# Reading an antibody interface with a TrmB domain protein

The target, a transcription regulator TrmB N-terminal domain-containing protein: MKGKRIHVADTLISLGLGRPVARTLAYLNTVYEATSYELGTVTGLPQPEVSIVMRQLKEHDWINEREEKKQGKGRPYKIYTLKVGFKDIITQLENQQRNAVEEVQARIKRLKELGK

The starting antibody Fv: VH: EVKLHQSGAELVNPGASVKISCKAPGYTYTRFIIEWVKQRPGHGLEWIGEINPYEGETNYNEKFKDKATFTADTSSNTAYMQLSSLTSDDSAVYYCAKSLPRYWGQGTTVTVSS VL: DIELTQSPSSMYASLGERVTITCKASQDIDGAINWFQQKPGKSPKTLIYHFILLADGVPSRFSGSGSGQDYSLIISSLEFEDMGIYYCLQYYIDTRTFGGGTKLELK

The two are predicted to dock like this:
Amino acid sequence: MKGKRIHVADTLISLGLGRPVARTLAYLNTVYEATSYELGTVTGLPQPEVSIVMRQLKEHDWINEREEKKQGKGRPYKIYTLKVGFKDIITQLENQQRNAVEEVQARIKRLKELGK
Amino acid sequence: EVKLHQSGAELVNPGASVKISCKAPGYTYTRFIIEWVKQRPGHGLEWIGEINPYEGETNYNEKFKDKATFTADTSSNTAYMQLSSLTSDDSAVYYCAKSLPRYWGQGTTVTVSS
Amino acid sequence: DIELTQSPSSMYASLGERVTITCKASQDIDGAINWFQQKPGKSPKTLIYHFILLADGVPSRFSGSGSGQDYSLIISSLEFEDMGIYYCLQYYIDTRTFGGGTKLELK
């Protein structure tokens, strides 16, 4: 194997994900589960922005969340896991890119027809 | 609670192969990574590599790419590391671990006889 | 590859003393560093993950700090059970590397 390295987050960004989302996914791909606090620390995001990122990931149906309450503690906190395999996420992003290119090509074709 | 259980100690001849198992009862291996670590007597820790058991993807430290082979059986929640062409330098304790790692197996001692 | 240089390689300390162990990376690793404790004949135990997060069940006398290339593990008041060897690990790139270790012995 060559000594070259490919950062998961950098690849996700190149496929159109925002950097905060890409970094969050890359971390979740390596751990079994993570709390909101842990994700904020790893990504450098304030908790409200973590919530925004996690909502986006949940809308993609890529993560599960559950609540857990530590014994004798205050409010429950959220724990996140990947719902799908990382290969599936990459495939979905590739399909989105392909569909976007096809749509642009269709619009260009229609514009050419109008110019006649 | 996640606990990793490794197979027992191995005494093997030079040039042979050995296969170490690492089982995580109670959970499937989906969406997480199993890492392998080497520690020779009186030495520090060396990262060998990792496997994603569900997706079958592996990542090896270049130093170990011709020495170690990772596999997994998701139906039994067991990861494996095979070490080939054993020499005295391969005598060590080998650990499996997960989650960056946060959880460690108990270690498997491999002794290559002279 | 990213090299981690731990300092000191060994040290003696007294009970109740504040102990600091350092880990310097060959490049900026953005806090992607974990700390482990290993006692003789035992598996490593994770103390700190992502330079500052205390692992479950680890006493609050342990803490981490740092930024960029420079990271520290701190024991605020040394206890007898803290004797052992401490390691750092970077996970900033896919090829993980450990520091060389720091042996902590009772004075």

The site spans the target's N-terminus, a helix and loop from Y27 to E33, a helical face from Y37 to V42, and the stretch from T81 to K87. Antibody residues are marked VH or VL and numbered sequentially along each chain; unmarked residues belong to the target. All structures and binding effects here are computed, and nothing is measured.

Each mutant is made from the current lead, initially the starting antibody, and compared with it.

## The VH loops and CDR-L3

Does combining VH F32L, VH E57D, VL Y91T and VL I93Y compromise predicted binding? Yes, it does. VH L32 still rests against target Y32, VH D57 turns a packing contact with K87 into a salt bridge, and VL Y93 newly reaches M1 and K2. However, VL T91 gives up a faint contact with target Y27, and the antibody shifts. VH L100 leaves T30, VH R102 loses its hydrogen bond to Y27, and VL D30 loses its salt bridge to R23. These losses may outweigh the local gains.

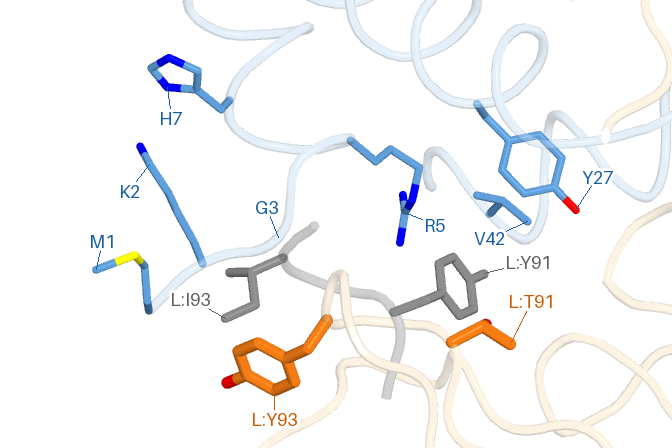
VL I93Y and VL Y91T are shown with old side chains in gray, new ones in orange and target residues, including M1, K2 and Y27, in blue. Dashes in these pictures mark polar contacts in a single prediction; the discussion ignores those that don't recur across predictions.

Weaker or stronger: the antibody with VH R31W, VH S99T, VH R102K and VL Y91W? Weaker, by prediction. VH R31 hydrogen-bonds to the backbone of target L82 and K83, whereas tryptophan only leans on L82. VH T99 trades serine's hydrogen bond to the Y32 backbone for packing, and VH K102 keeps the E38 salt bridge but drops the bond to Y27. VL W91 gains contact with R5 and Y27 in a shifted pose, which apparently does not make up for the losses.

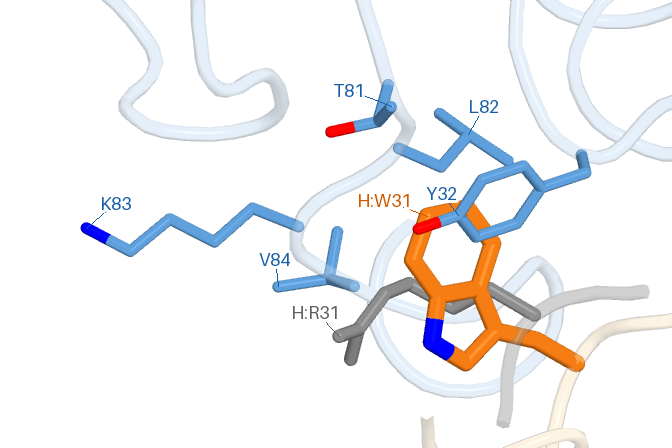
VH R31W is shown with target Y32 and T81 to V84.

Briefly: what do VH R31K, VH I33R, VH E55L and VL D94N do to predicted binding? They leave it about the same, and the current lead stays. VH K31 lets go of the target, VH R33 sits near the like-charged K4, VH L55 cannot keep glutamate's bonds to the F86 and K87 backbone, and VL N94 loses the R5 salt bridge. In the shifted pose, VH R102 gains a bond to the E33 backbone and VL I93 meets M1, but the contacts do not readily explain the even result.

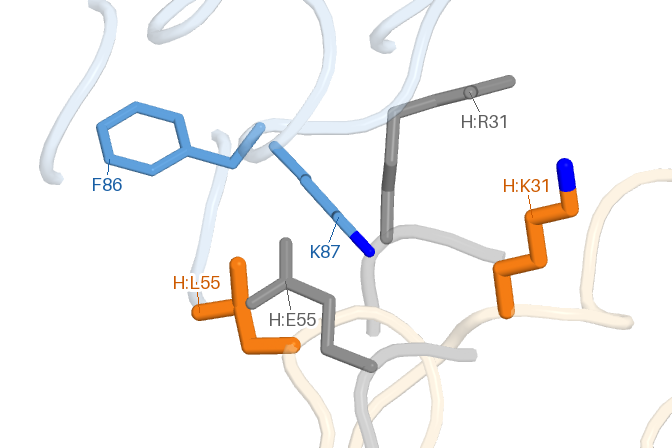
VH R31K and VH E55L are shown with target F86 and K87, the old antibody overlaid on the new pose.

## The VL loops, the helical face and the N-terminus

Are VH E57R, VL H50M, VL Y91W and VL D94E expected to compromise binding? Yes, severely, and the mutant cannot be placed reliably on the target. In the current lead, VH E57 lies against K87, VL H50 against T41 and V42, and VL D94 pairs with R5. An arginine beside K87 could be repelled, but no single substitution can be blamed.

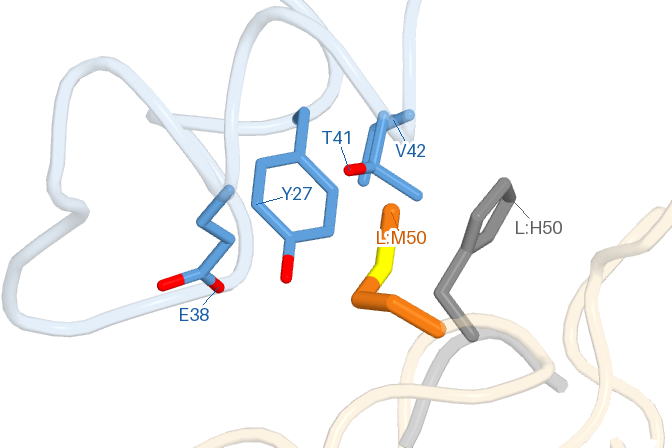
VL H50M is overlaid on the earlier pose, near target E38, T41 and V42.

Weaker or stronger: the antibody with VL D30Y and VL I93E? Much weaker in the prediction, with no dependable binding geometry. Tyrosine removes the charge that pairs VL D30 with target R23, while glutamate adds a charge where VL I93 has no stable partner. Either could contribute.

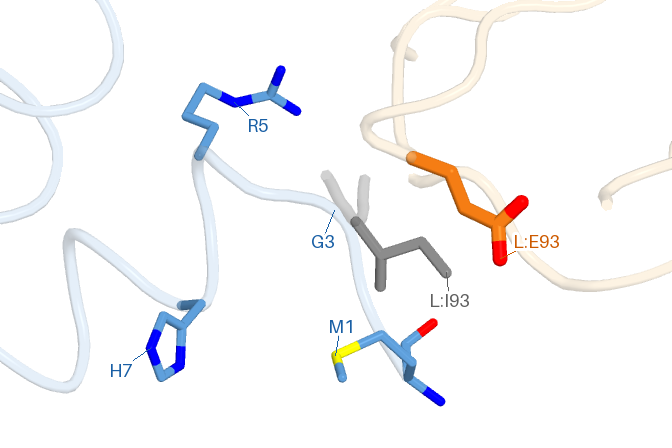
VL I93E is shown with target M1, G3, R5 and H7.

Briefly: how do VH Y27V, VL H50F, VL I93Q and VL D94Q affect modelled binding? They impair it greatly. The substitutions remove the VH ring lying on target Y32, replace the histidine on T41 and V42, and neutralize the partner of R5. The resulting pose is too uncertain to show what replaces those interactions.

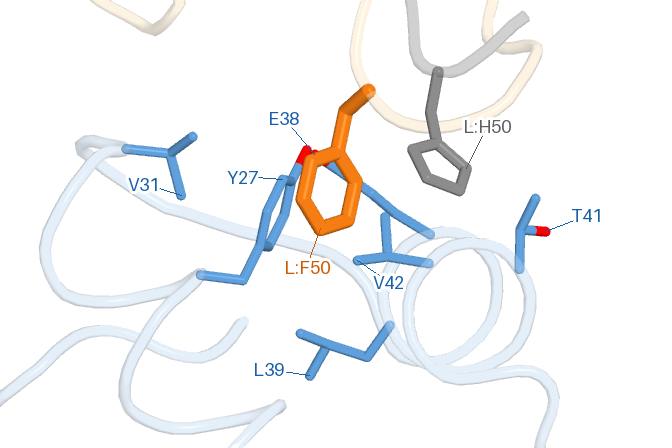
VL H50F is overlaid on the earlier pose, with target Y27, E38, T41 and V42.

Do VL A55E and VL Y91N compromise binding relative to the current lead? No, they are a predicted improvement, and both carry forward. VL position 55 has no lasting contact before or after, and VL position 91 merely goes from grazing target Y27 to grazing R5. The benefit may be indirect, because the antibody repositions: VH Y54 hydrogen-bonds to D88, VH E57 leaves K87 for a salt bridge with K4, and VL Q27 bonds to the M1 backbone. VH R102 loses its bond to target Y27, which therefore seems dispensable.

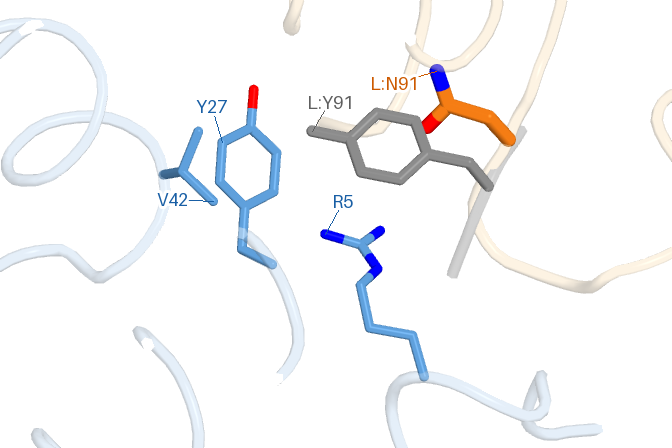
VL Y91N is shown with target R5, Y27 and V42.

## Polar contacts of the VH loops

Weaker or stronger: the antibody with VH E55N and VL I52S? Far weaker, as computed. VH E55 hydrogen-bonds to the backbone of target F86 and K87, where a loop enters a helix. Exposed backbone NH groups at a helix start generally suit a carboxylate, and the shorter, neutral asparagine makes no stable contact. VH Y54 also loses D88, and VH I33 loses T30. Since VL position 52 only brushes T41 either way, the glutamate is the likelier loss.

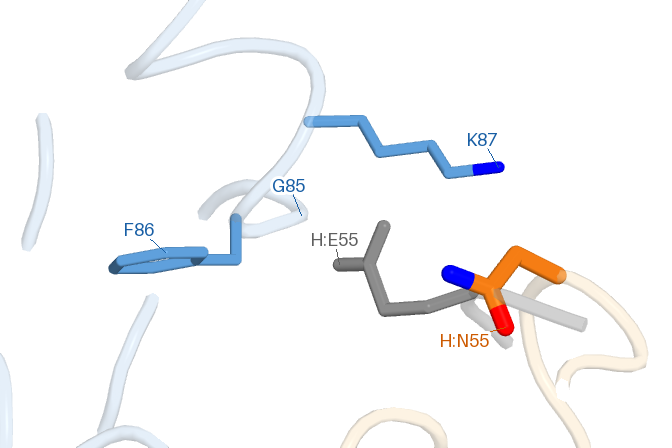
VH E55N is shown with target G85, F86 and K87.

Briefly: what do VH R102D and VL Y92E mean for predicted binding? They impair it sharply, leaving no trustworthy pose. In the current lead, VH R102 forms a salt bridge with target E38, and VL Y92 covers I6. The mutant would set one acid against another and put a charge beside a hydrophobic side chain, both plausible penalties.

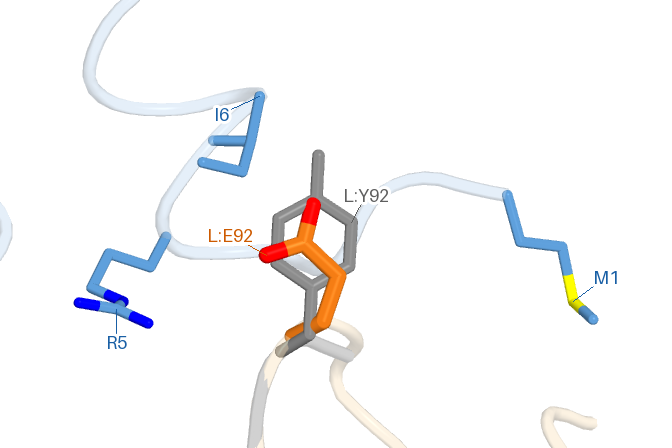
VL Y92E is overlaid on the earlier pose, beside target M1, R5 and I6.

Do VH R31Q and VL I93Y compromise predicted binding? No, they improve it and join the current lead. By now VH R31 only skims the L82 region, without its original hydrogen bonds, whereas glutamine settles against target Y32. VL Y93 keeps isoleucine's contacts with M1 and K2 but not G3, and VH I33 slips off T30. The new Y32 contact may explain the gain, although neither substitution is tested alone.

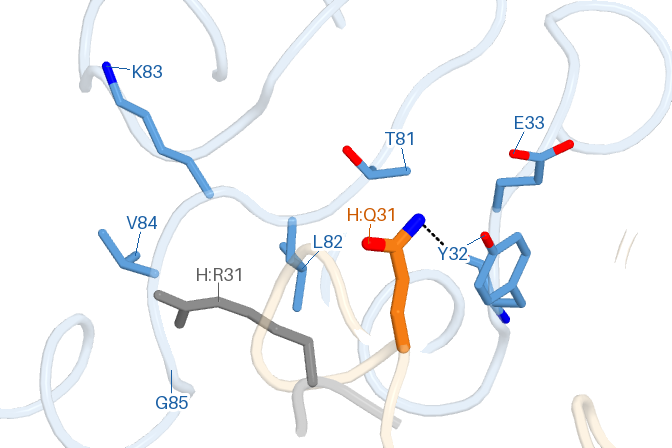
VH R31Q is shown with target Y32, E33 and T81 to G85.

## Around CDR-H1 and CDR-L2

Weaker or stronger: the antibody with VH T30I, VL Y49N, VL F51H and VL D94Y? Weaker, the prediction says. VH I30 extends a marginal contact across L82, V84 and G85, and VL Y94 spreads over M1 to K4 where aspartate touches only K4. VL N49 exchanges packing against E38 for a hydrogen bond to target Y27, and VL H51 loses a light touch on T41. With so much contact added, the reason for the decline is unclear.

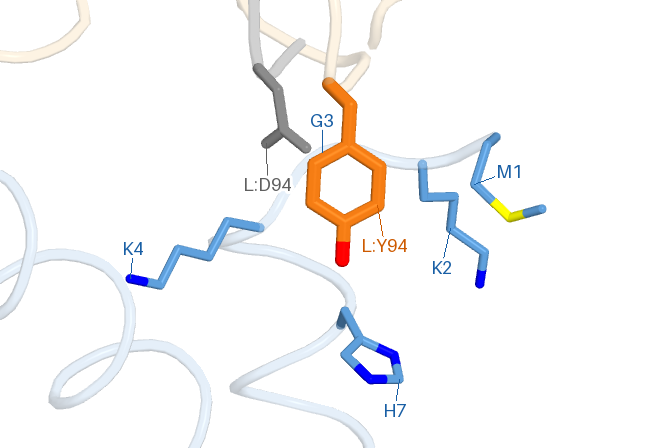
VL D94Y is shown with target M1 to K4 and H7.

Briefly: how do VH S99G and VL H50Y affect expected binding? They impair it badly. VH S99 touches target Y32 and hydrogen-bonds to its backbone; glycine does neither and may also loosen the loop. VL Y50 meets T41 and V42 just as histidine does. This points toward the missing serine, though the larger ring could carry its own cost.

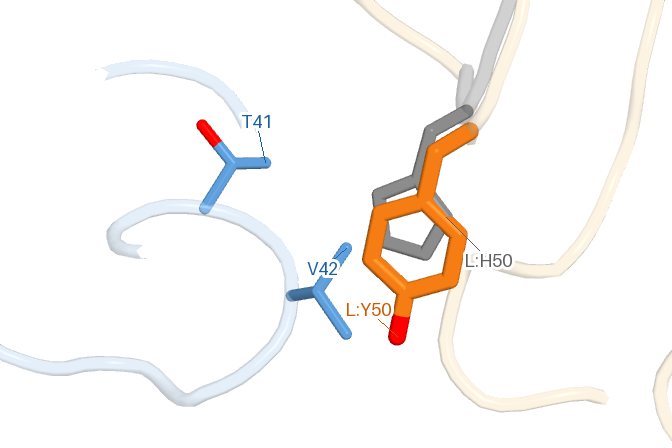
VL H50Y is shown with target T41 and V42.

Do VH Y29S, VH T30A, VL I52V and VL Y92F compromise modelled binding? No, this is an improvement, and the mutant becomes the current lead. VH Y29 has no regular partner, but serine fits against target L82 and hydrogen-bonds to the V84 backbone. VH A30 meets N29 and VH T28 gains K83, although VH Y27 leaves Y32. Smaller side chains may let CDR-H1 sit closer to this stretch. VL V52 still grazes T41, and VL F92 holds I6 without a hydroxyl.

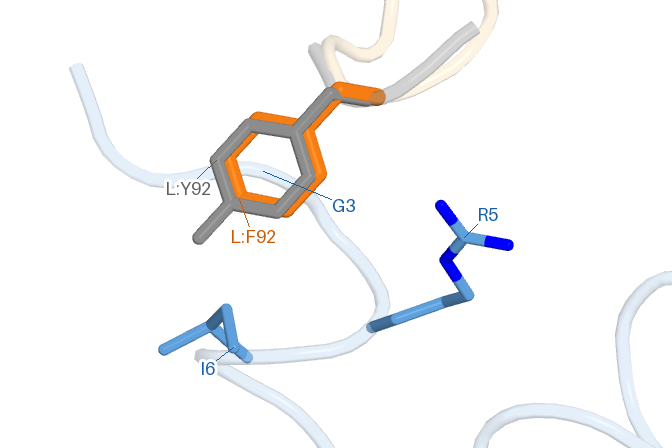
VL Y92F is shown with target G3, R5 and I6.

## CDR-L3 and the target's L82 to K87 stretch

Weaker or stronger: the antibody with VH I33V and VL F92L? Much weaker, as modelled. VH V33 loses a faint contact with target N29, and VL L92 no longer holds I6, which VL Y93 picks up instead. VH T28 and VH S29 also lose their hold on L82 to V84. Leucine may lack the ring's reach, and seemingly conservative substitutions can disturb contacts elsewhere.

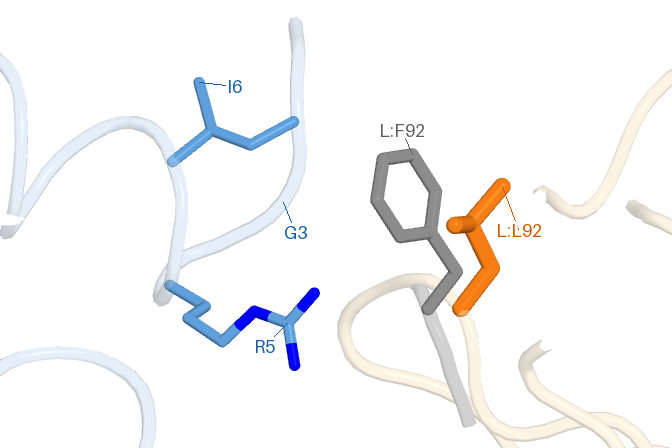
VL F92L is shown with target G3, R5 and I6.

Briefly: what do VH E55N and VL D94Y do to predicted binding? They impair it heavily. Asparagine again loses the glutamate's grip, here on target G85 to K87. VL Y94 broadens the K4 contact to K2 and R5 and bonds backbone to backbone with G3. As the pose shifts, other N-terminal contacts appear, but VH T28 and VH S29 disengage. Gains at the N-terminus seem unable to replace the hold on L82 to K87.

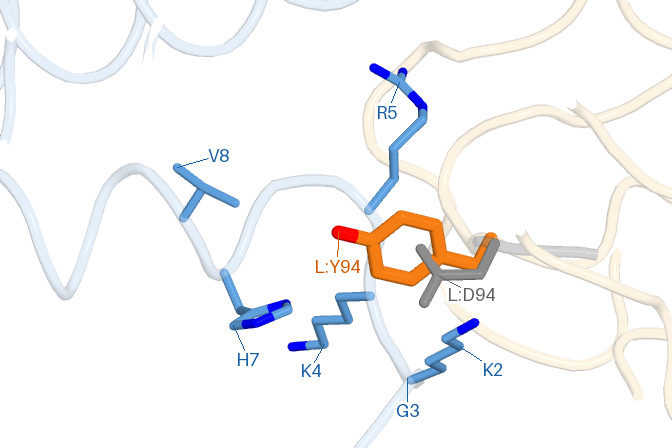
VL D94Y is shown with target K2 to R5, H7 and V8.

## The whole interface

The best design carries VH Y29S, VH T30A and VH R31Q with VL I52V, VL A55E, VL Y91N, VL Y92F and VL I93Y. It is predicted to bind far better than the starting antibody, and its interface is modelled with confidence.

Its sequence: VH: EVKLHQSGAELVNPGASVKISCKAPGYTSAQFIIEWVKQRPGHGLEWIGEINPYEGETNYNEKFKDKATFTADTSSNTAYMQLSSLTSDDSAVYYCAKSLPRYWGQGTTVTVSS VL: DIELTQSPSSMYASLGERVTITCKASQDIDGAINWFQQKPGKSPKTLIYHFVLLEDGVPSRFSGSGSGQDYSLIISSLEFEDMGIYYCLQNFYDTRTFGGGTKLELK

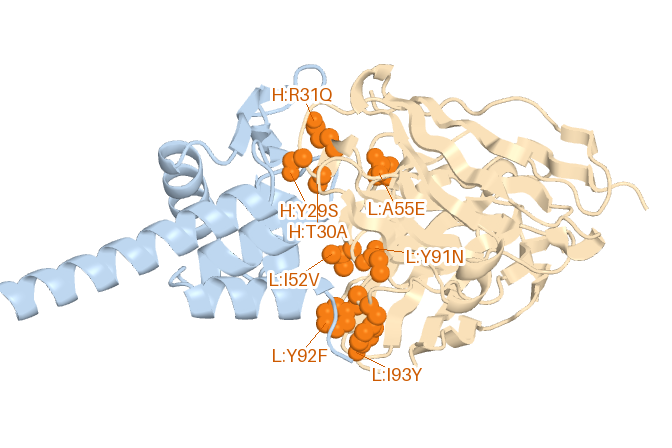
The final complex is shown with the target pale blue, the antibody pale orange and side chains that differ from the start as orange spheres.

The predictions favor polar side chains that reach the target's backbone: VH E55 at F86, VH S99 and VH Q31 at Y32, and the small VH T28 and VH S29 at K83 and V84. They also favor an aromatic ring at VL position 92 against I6 and a positive charge at VH position 102 opposite E38. The best design keeps hydrophobic VH L100 on target Y27, T30 and V31, sets VL Y49, VL H50 and VL L53 along the helical face, and pairs VL D56 with K70.

The predictions disfavor asparagine at VH 55, glycine at VH 99, an acid at VH 102, losing the ring at VL 92, replacing VL H50, and tyrosine at VL 94. Each is tested alongside other substitutions, so these preferences remain inferences. Overall, they favor preserving the backbone hydrogen bonds of the VH loops over adding contact with the target's N-terminus.